# Fitting a nanobody to the strands and loops of a cupin domain

An exposed protein strand poses a double problem: its backbone needs hydrogen-bond partners, while its oily side chains need shelter from water. Here the target is a cupin type-2 domain-containing protein, and the binder is a nanobody. Every structure and binding effect described is a computational prediction, not a measurement.

Target sequence: MSAASALPSPESTTPPQILLGHKFAPAYSYPSPNVPGKSLVALVVDYEPGAKTPPHRHGSTFVVAYVLSGAVRSQVNDEEVKVYHAGESWSEAPGVYHNVSENASATEPAKFIATFLVDSDYKELVTFDCEACKIAKDVLSVEGKKNQLEG

Starting nanobody: QVQLQESGGGLVQAGGSLRLSCAKSGRSLFLLLMGWFRQAPGKEREFVAAILVLFGITNYADSVKGRFTILRDKGMNTAYLQMNSLEPEDTAVYYCAAARGFDSTTFKAEFWGQGTQVTVSS

This is the structural model for those sequences.
Amino acid sequence: MSAASALPSPESTTPPQILLGHKFAPAYSYPSPNVPGKSLVALVVDYEPGAKTPPHRHGSTFVVAYVLSGAVRSQVNDEEVKVYHAGESWSEAPGVYHNVSENASATEPAKFIATFLVDSDYKELVTFDCEACKIAKDVLSVEGKKNQLEG
Amino acid sequence: QVQLQESGGGLVQAGGSLRLSCAKSGRSLFLLLMGWFRQAPGKEREFVAAILVLFGITNYADSVKGRFTILRDKGMNTAYLQMNSLEPEDTAVYYCAAARGFDSTTFKAEFWGQGTQVTVSS
């Protein structure tokens, strides 16, 4: 049974346009033995040139991001917008608003790893604000012809 | 390796409801993308619904929008498809599908369940 032959065309299965130019992959997930009930969960994020994540929150989750290659532009709350290069990092305290998260280059890809200190029973790592949700839903409607986390 | 198992299919009258479940088992990193496809006799497998699990972003085929809802369980081991206002045209084998990663250019399922039959009688 070929997965490729069984799937609809890309246009009928196009992922939400809100995350256009993104690839995400799980990096790791570990329960924390010294902080019961918490886990460290990580995603590797690839940004194509010009890719942006809409403004979002991580709820009660503490996030550390570390740039692997290229350059990422980031702003937490109303702090200064900064560009982070490979080897540089930023953090996002519980409850903060991540206003800007984008590839800083229009021509080169960027890659970073985001590590989340999160409740082990988490459902989400990213929550978009209501305005971004509306935009995503509208885009998704136009395109709408479309394990493991393991313990 | 990841294994997906569907349950909850069956026979239902038109206008009725069913909830399908897809449980993940086996060793792997967590799944970022889970979804449902269906195949009616003599037709090609078609997309029904998908969820980007950690982001809560969903997408639905136009034919089911407003009637079907994709949901997830805590710990990302189970996805559900709540199917309301069922029509005879919804009769199909429903397949759970999943992928470890997300690529914004295409949905490419890495894992498939074996399918569960849904039959909607008029």

Numbering runs sequentially along each chain, without an antibody scheme. Each round makes replacements in the template, the best nanobody so far.

## The flanks of CDR2 and CDR3

Round 1. What is the binding outcome of serine in place of Gly56 and histidine in place of Asn59?

Prediction: No meaningful shift, so the template stays. Ser56 hydrogen-bonds to target Glu124 and His59 meets target Pro16, where the old residues make only glancing contacts. However, the binder moves, losing Leu29's contact with target Pro26, which may offset the gains.

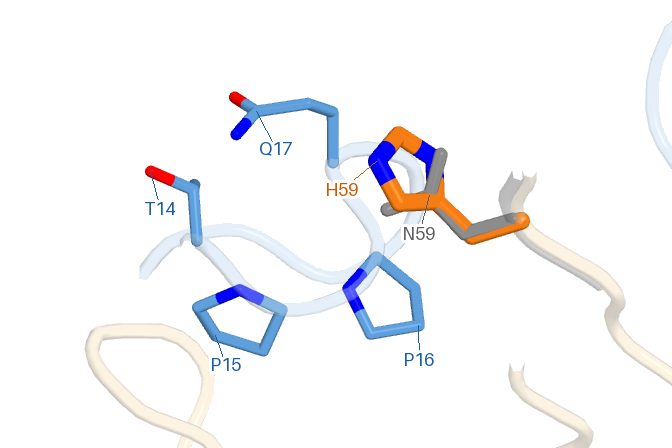
Histidine in place of Asn59 near target Pro16, with the old binder overlaid on the new pose; old side chains are gray, new ones orange and target residues blue. These views use one predicted model apiece and draw its polar contacts as dashes; a bond that most other predictions lack is treated as absent in the text.

Round 2. Assume isoleucine in place of both Leu33 and Leu52, tyrosine in place of Phe102 and aspartate in place of Thr105. Is binding predicted to drop?

Prediction: Yes, and the template stays. Tyr102 adds contact with target His22, and positions 33 and 52 remain largely unengaged. Asp105, though, puts a negative charge beside target Glu48, so repulsion is a plausible contributor.

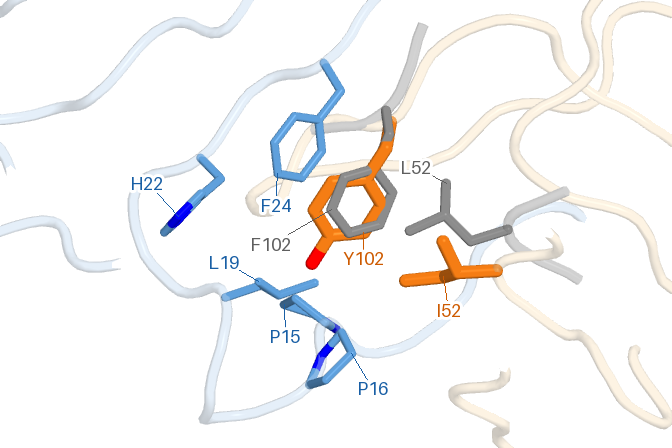
Tyrosine in place of Phe102 and isoleucine in place of Leu52, with target Leu19, His22 and Phe24.

## The hydrophobic patch around target Phe24 and Pro26

Round 3. Should I expect a boost from tyrosine in place of Ser28, histidine in place of Phe30, arginine in place of Gly101 and valine in place of Ser104?

Prediction: No, expect a steep decline, with no reliable docking; the template stays. Phe30 covers target Pro26, Val41 and Leu43, an oily surface that may suit polar histidine poorly. Valine also lacks the hydroxyl that Ser104 offers the backbone of target Gly21 and His22.

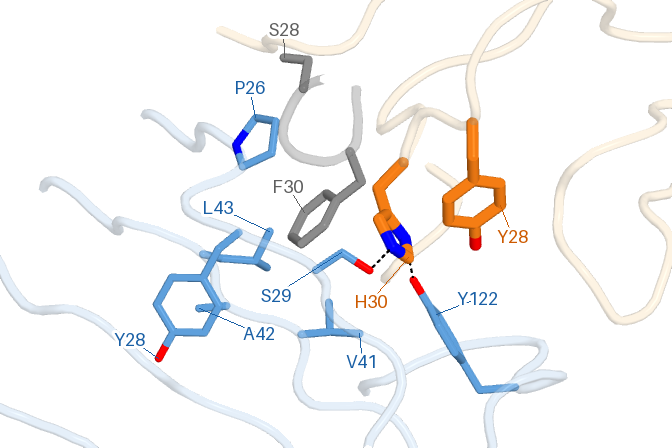
Histidine in place of Phe30 and tyrosine in place of Ser28, with target Pro26, Val41 and Leu43.

Round 4. Do phenylalanine in place of Leu29 and leucine in place of Asn59 improve recognition of the target?

Prediction: No, recognition is essentially unaffected, and the template stays. Phe29 gives up leucine's contact with target Pro26, while Leu59 finds target Pro16. Both positions seem peripheral.

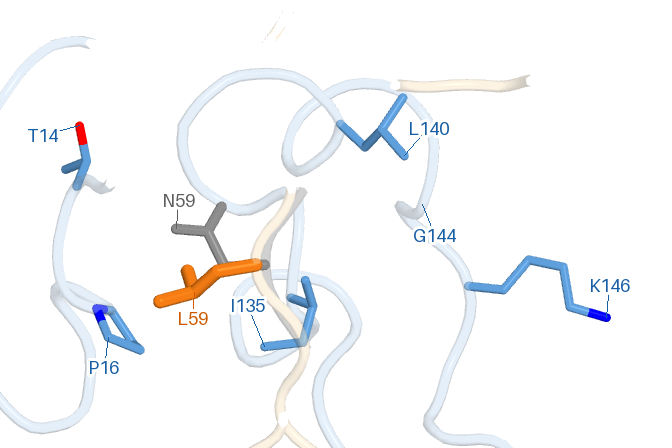
Leucine in place of Asn59, with target Pro16 and Leu140.

Round 5. What is the binding outcome of threonine in place of Leu29 and valine in place of Phe55?

Prediction: A large reduction, with no dependable model of the complex; the template stays. Phe55's ring lies among target Phe24, Leu43, Val126 and Phe128, a space valine is probably too short to fill. Position 29 is the weaker suspect, since its contact appears dispensable in round 4.

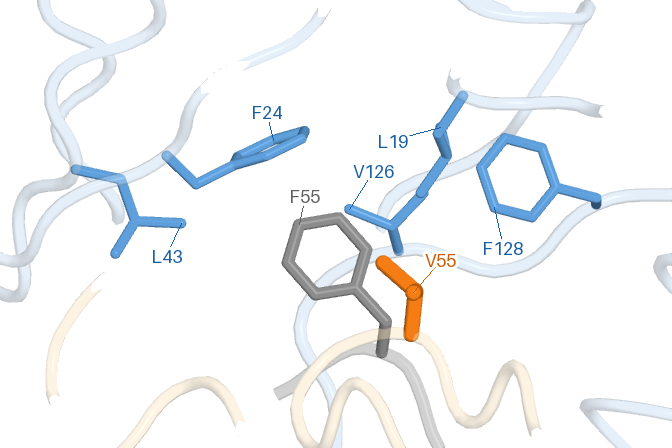
Valine in place of Phe55, with target Phe24, Leu43, Val126 and Phe128.

Round 6. Assume glutamine in place of Gly26, glutamate in place of Asn59, isoleucine in place of Asp103 and phenylalanine in place of Thr106. Is binding predicted to drop?

Prediction: Yes, sharply, and the pose becomes uncertain; the template stays. Asp103 rests against target Lys23, so isoleucine may forfeit a helpful opposite charge. The other positions make little contact, and the cause remains unresolved.

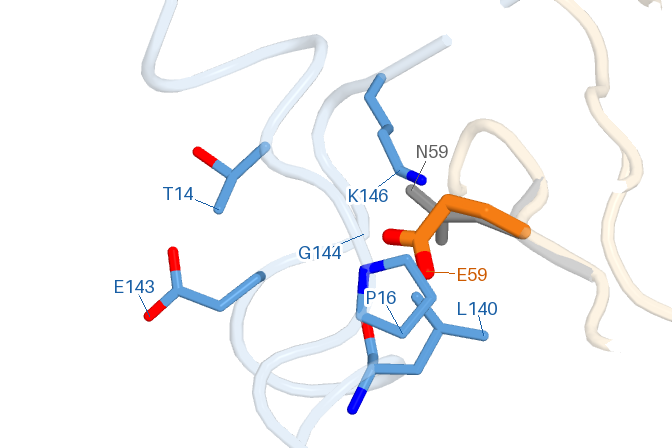
Glutamate in place of Asn59, overlaid on the earlier pose, with target Pro16, Leu140 and Glu143.

Round 7. Should I expect a boost from arginine in place of Leu29 and glutamate in place of Gly101?

Prediction: Yes, a boost is likely, and this design becomes the template. Glu101 lies against target Ala25, which glycine only grazes, while Arg29 leaves target Pro26. Filling the gap at 101 may help, though the replacements are not tested separately.

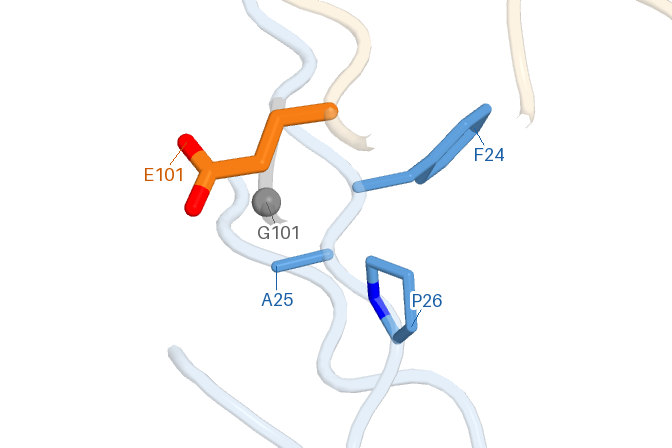
Glutamate in place of Gly101, with target Phe24, Ala25 and Pro26.

Round 8. Do methionine in place of Phe30 and valine in place of Ile57 improve recognition?

Prediction: Yes, recognition improves, and both are carried forward. Met30 keeps target Pro26 but loses Val41 and Leu43. Val57 retains target Leu19 and Phe128 and adds Pro16 and Ile18. The smaller side chain may let this stretch of the target settle closer, since binder Asn59 also gains target Pro15 and Pro16.

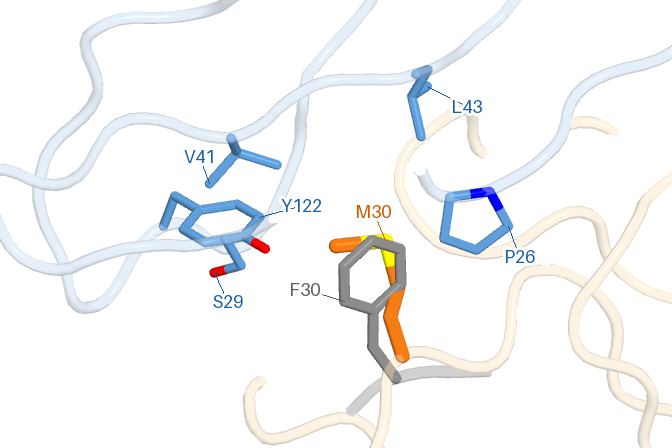
Methionine in place of Phe30, with the old binder overlaid on the new pose, near target Pro26, Val41 and Leu43.

Round 9. What is the binding outcome of arginine in place of Leu32, aspartate in place of Glu101, asparagine in place of Thr106 and histidine in place of Phe107?

Prediction: A large reduction, without a trustworthy pose; the template stays. Leu32 nestles against target Phe24, Ala25, Pro26 and Leu43, where burying arginine's charge would probably be costly. Shortening Glu101 could also weaken its contact with target Ala25.

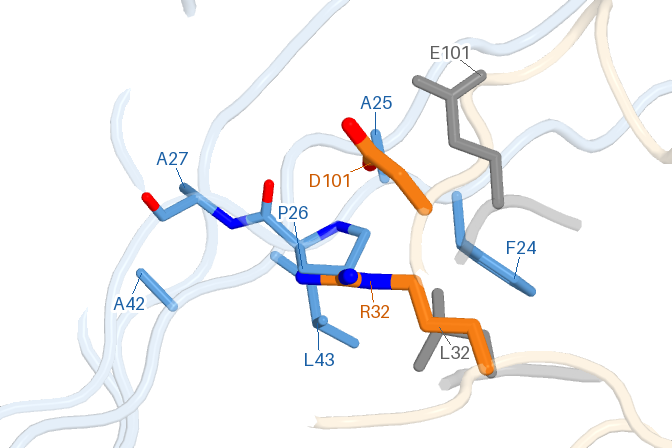
Arginine in place of Leu32 and aspartate in place of Glu101, overlaid on the earlier pose, with target Phe24, Ala25, Pro26 and Leu43.

## The surface around target Leu19 and Phe128

Round 10. Assume leucine in place of Met30 and isoleucine in place of Val57. Is binding predicted to drop?

Prediction: Yes, and the template stays. Leu30 touches target Pro26 just as methionine does. Ile57 keeps target Phe128 but exchanges Pro16, Ile18 and Leu19 for Ala136, Lys137 and Val139. This undoes contacts gained in round 8, suggesting that valine's size suits this spot.

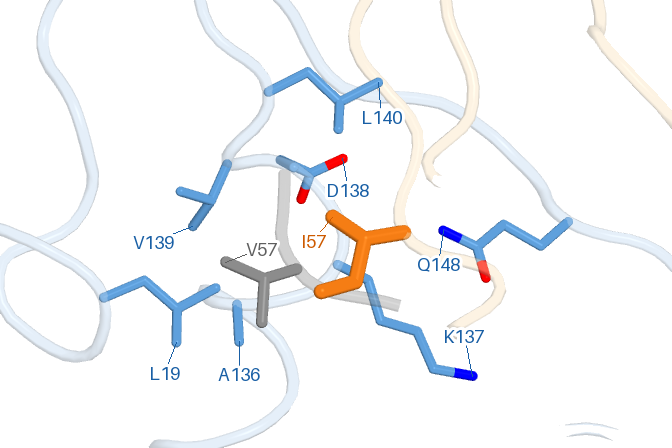
Isoleucine in place of Val57, with target Leu19, Ala136, Lys137 and Val139.

Round 11. Should I expect a boost from threonine in place of Asn59 and tyrosine in place of Phe102?

Prediction: No, expect little change; the template stays. Tyr102 keeps the ring contacts and gains a hydrogen bond to the backbone of target Pro16, while Thr59 loses asparagine's bond to that of target Thr14. The two may cancel.

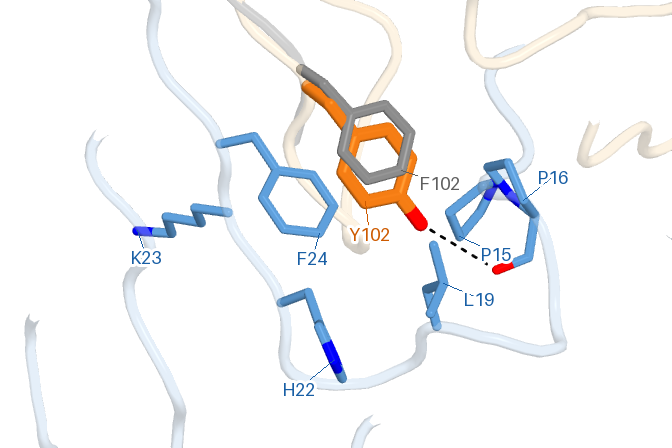
Tyrosine in place of Phe102, with target Pro16, Leu19, His22 and Phe24.

Round 12. Do isoleucine in place of Leu32 and aspartate in place of Leu52 improve recognition?

Prediction: No, recognition worsens greatly, and no pose is convincing; the template stays. Both leucines now touch target Phe24. Aspartate would bring a charge to that oily ring, and isoleucine, which branches nearer the backbone, may fit poorly. Either could be responsible.

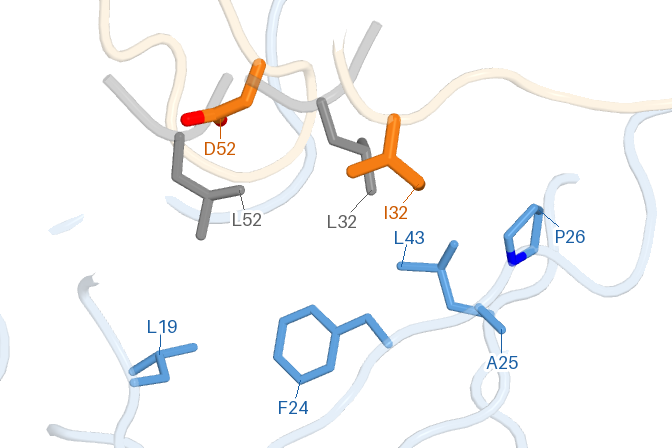
Isoleucine in place of Leu32 and aspartate in place of Leu52, with target Leu19, Phe24 and Leu43.

Round 13. What is the binding outcome of leucine in place of Phe55 and glutamate in place of Lys108?

Prediction: A large reduction; the template stays. Leu55 still meets target Phe24, Val126 and Phe128 but no longer reaches Leu43, while position 108 has little contact either way. Together with round 5, this suggests that the pocket needs a full ring.

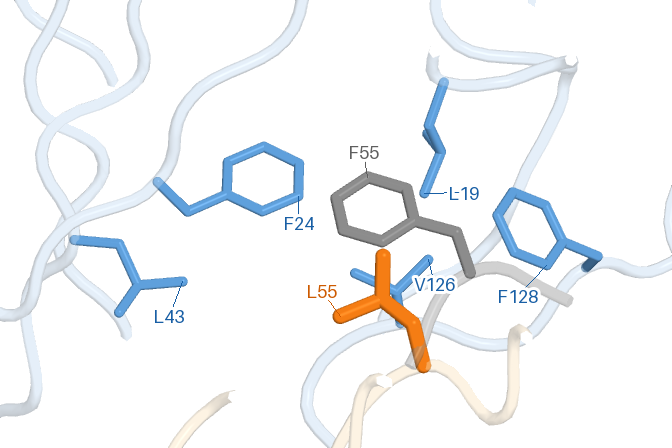
Leucine in place of Phe55, with target Phe24, Leu43, Val126 and Phe128.

## The backbone pairings and their neighbours

Round 14. Assume leucine in place of Met30, serine in place of Leu54, tyrosine in place of Phe102 and arginine in place of Thr105. Is binding predicted to drop?

Prediction: No, it stays about level, and the template is kept. Ser54 loses target Tyr122 and Lys123 but preserves the backbone bonds to Leu125 and Val126. Arg105's salt bridge with target Glu48 and Tyr102's bond to the backbone of target Ile18 may compensate. Leu30 appears without a net loss, pointing further toward Ile57 in round 10.

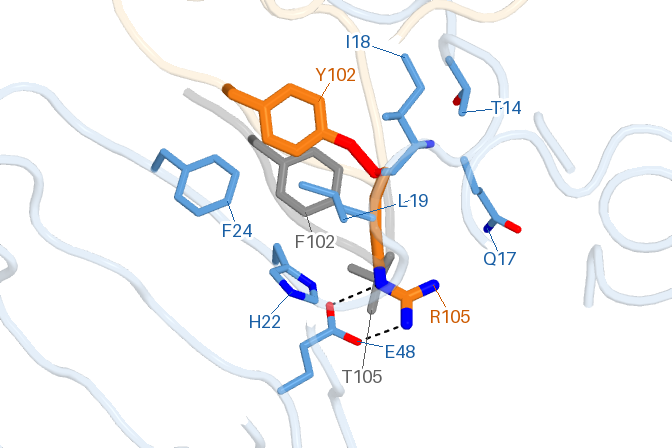
Tyrosine in place of Phe102 and arginine in place of Thr105, with target Ile18, Phe24 and Glu48.

Round 15. Should I expect a boost from leucine in place of Phe55 and tryptophan in place of Ser104?

Prediction: No, expect a steep decline; the template stays. Leu55 misses target Leu43 and Phe128. Trp104 keeps its backbone pairing with target His22 but loses serine's side-chain bonds to the backbone of target Gly21 and His22. Since Leu55 also features in round 13, tryptophan's share is unclear.

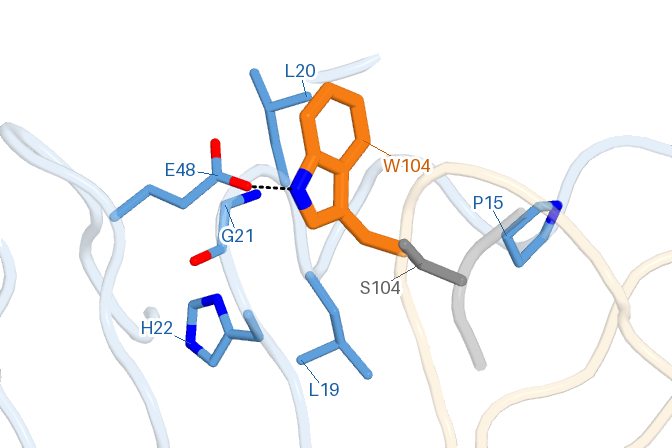
Tryptophan in place of Ser104, with target Leu20, Gly21 and His22.

Round 16. Do valine in place of Arg29, glutamate in place of Leu33, tyrosine in place of Leu54 and tryptophan in place of Phe102 improve recognition?

Prediction: Yes, recognition improves, in a different pose, and all four enter the template. Tyr54 adds target Glu124 to leucine's contacts, and Trp102 covers target Leu19, His22 and Phe24 as phenylalanine does. Both keep their backbone bonds. Positions 29 and 33 make no lasting contact, so broader aromatic surfaces are a plausible but unproven explanation.

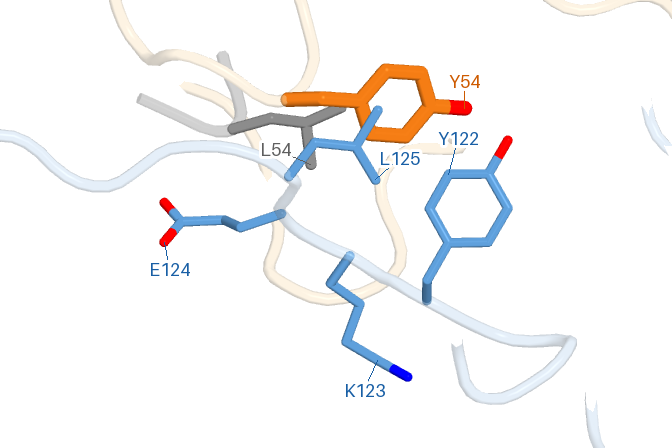
Tyrosine in place of Leu54, with target Tyr122, Lys123, Glu124 and Leu125.

Round 17. What is the binding outcome of lysine in place of Leu32, proline in place of Glu33, threonine in place of Leu52 and isoleucine in place of Tyr54?

Prediction: A large reduction, with no credible docking; the template stays. Both leucines that touch target Phe24 give way to more polar residues, and Tyr54's ring leaves the target loop. Proline may also distort the binder's backbone, so several causes are possible.

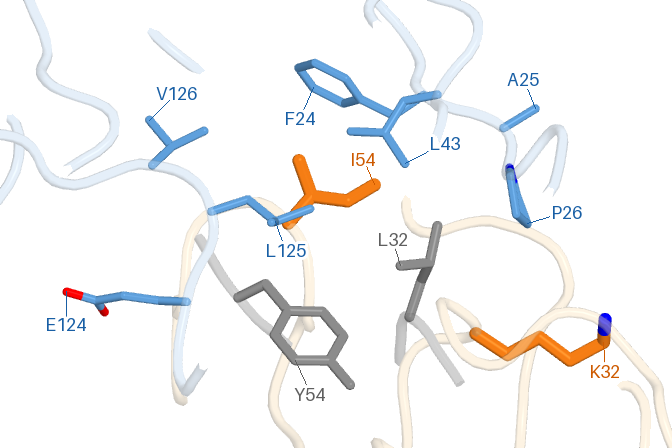
Isoleucine in place of Tyr54 and lysine in place of Leu32, with target Phe24, Leu43 and Leu125.

Round 18. Assume arginine in place of Leu52 and asparagine in place of Glu110. Is binding predicted to drop?

Prediction: Yes, sharply; the template stays. Arg52 leaves target Phe24 and only brushes Leu19, and binder Phe55 loses target Phe128 as the pose moves. Asn110 merely skims target Gln148, so a long, charged side chain disturbing the oily cluster is the likelier cause.

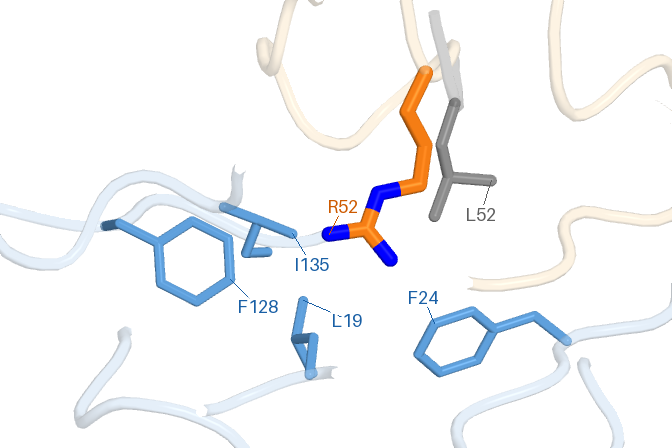
Arginine in place of Leu52, with target Leu19, Phe24 and Phe128.

## The whole interface

The best design comes from round 16 and is predicted to bind far better than the start, with a confidently modelled interface. It carries Val29, Met30, Glu33, Tyr54, Val57, Glu101 and Trp102.

Final nanobody: QVQLQESGGGLVQAGGSLRLSCAKSGRSVMLLEMGWFRQAPGKEREFVAAILVYFGVTNYADSVKGRFTILRDKGMNTAYLQMNSLEPEDTAVYYCAAAREWDSTTFKAEFWGQGTQVTVSS

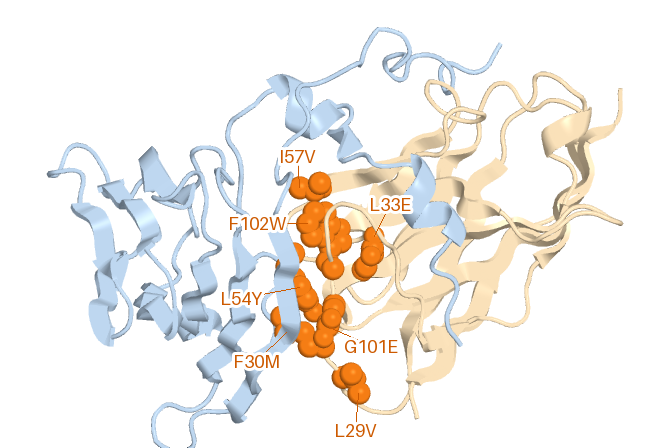
The final complex, with the target pale blue, the binder pale orange and side chains that differ from the start as orange spheres.

The predictions favor a hydrophobic centre held between backbone pairings. Binder Leu32, Leu52 and Phe55 surround target Phe24. Every variant altering one of them fares worse, though always alongside other replacements. Flexible, nonpolar Met30 covers target Pro26, Val41 and Leu43 in the final model, and small Val57 suits target Leu19 and Phe128.

On one side, binder position 54 pairs with the backbone of target Leu125 and Val126. On the other, positions 102 and 104 pair with target Phe24 and His22. The favored combination has large aromatics at 54 and 102, a small hydroxyl at 104, glutamate at 101 against target Ala25, and aspartate at 103 beside target Lys23. Binder positions 29 and 59 appear more tolerant.

The predictions argue against charges at binder positions 32 and 52, a smaller side chain at 55, and an acid at 105 facing target Glu48.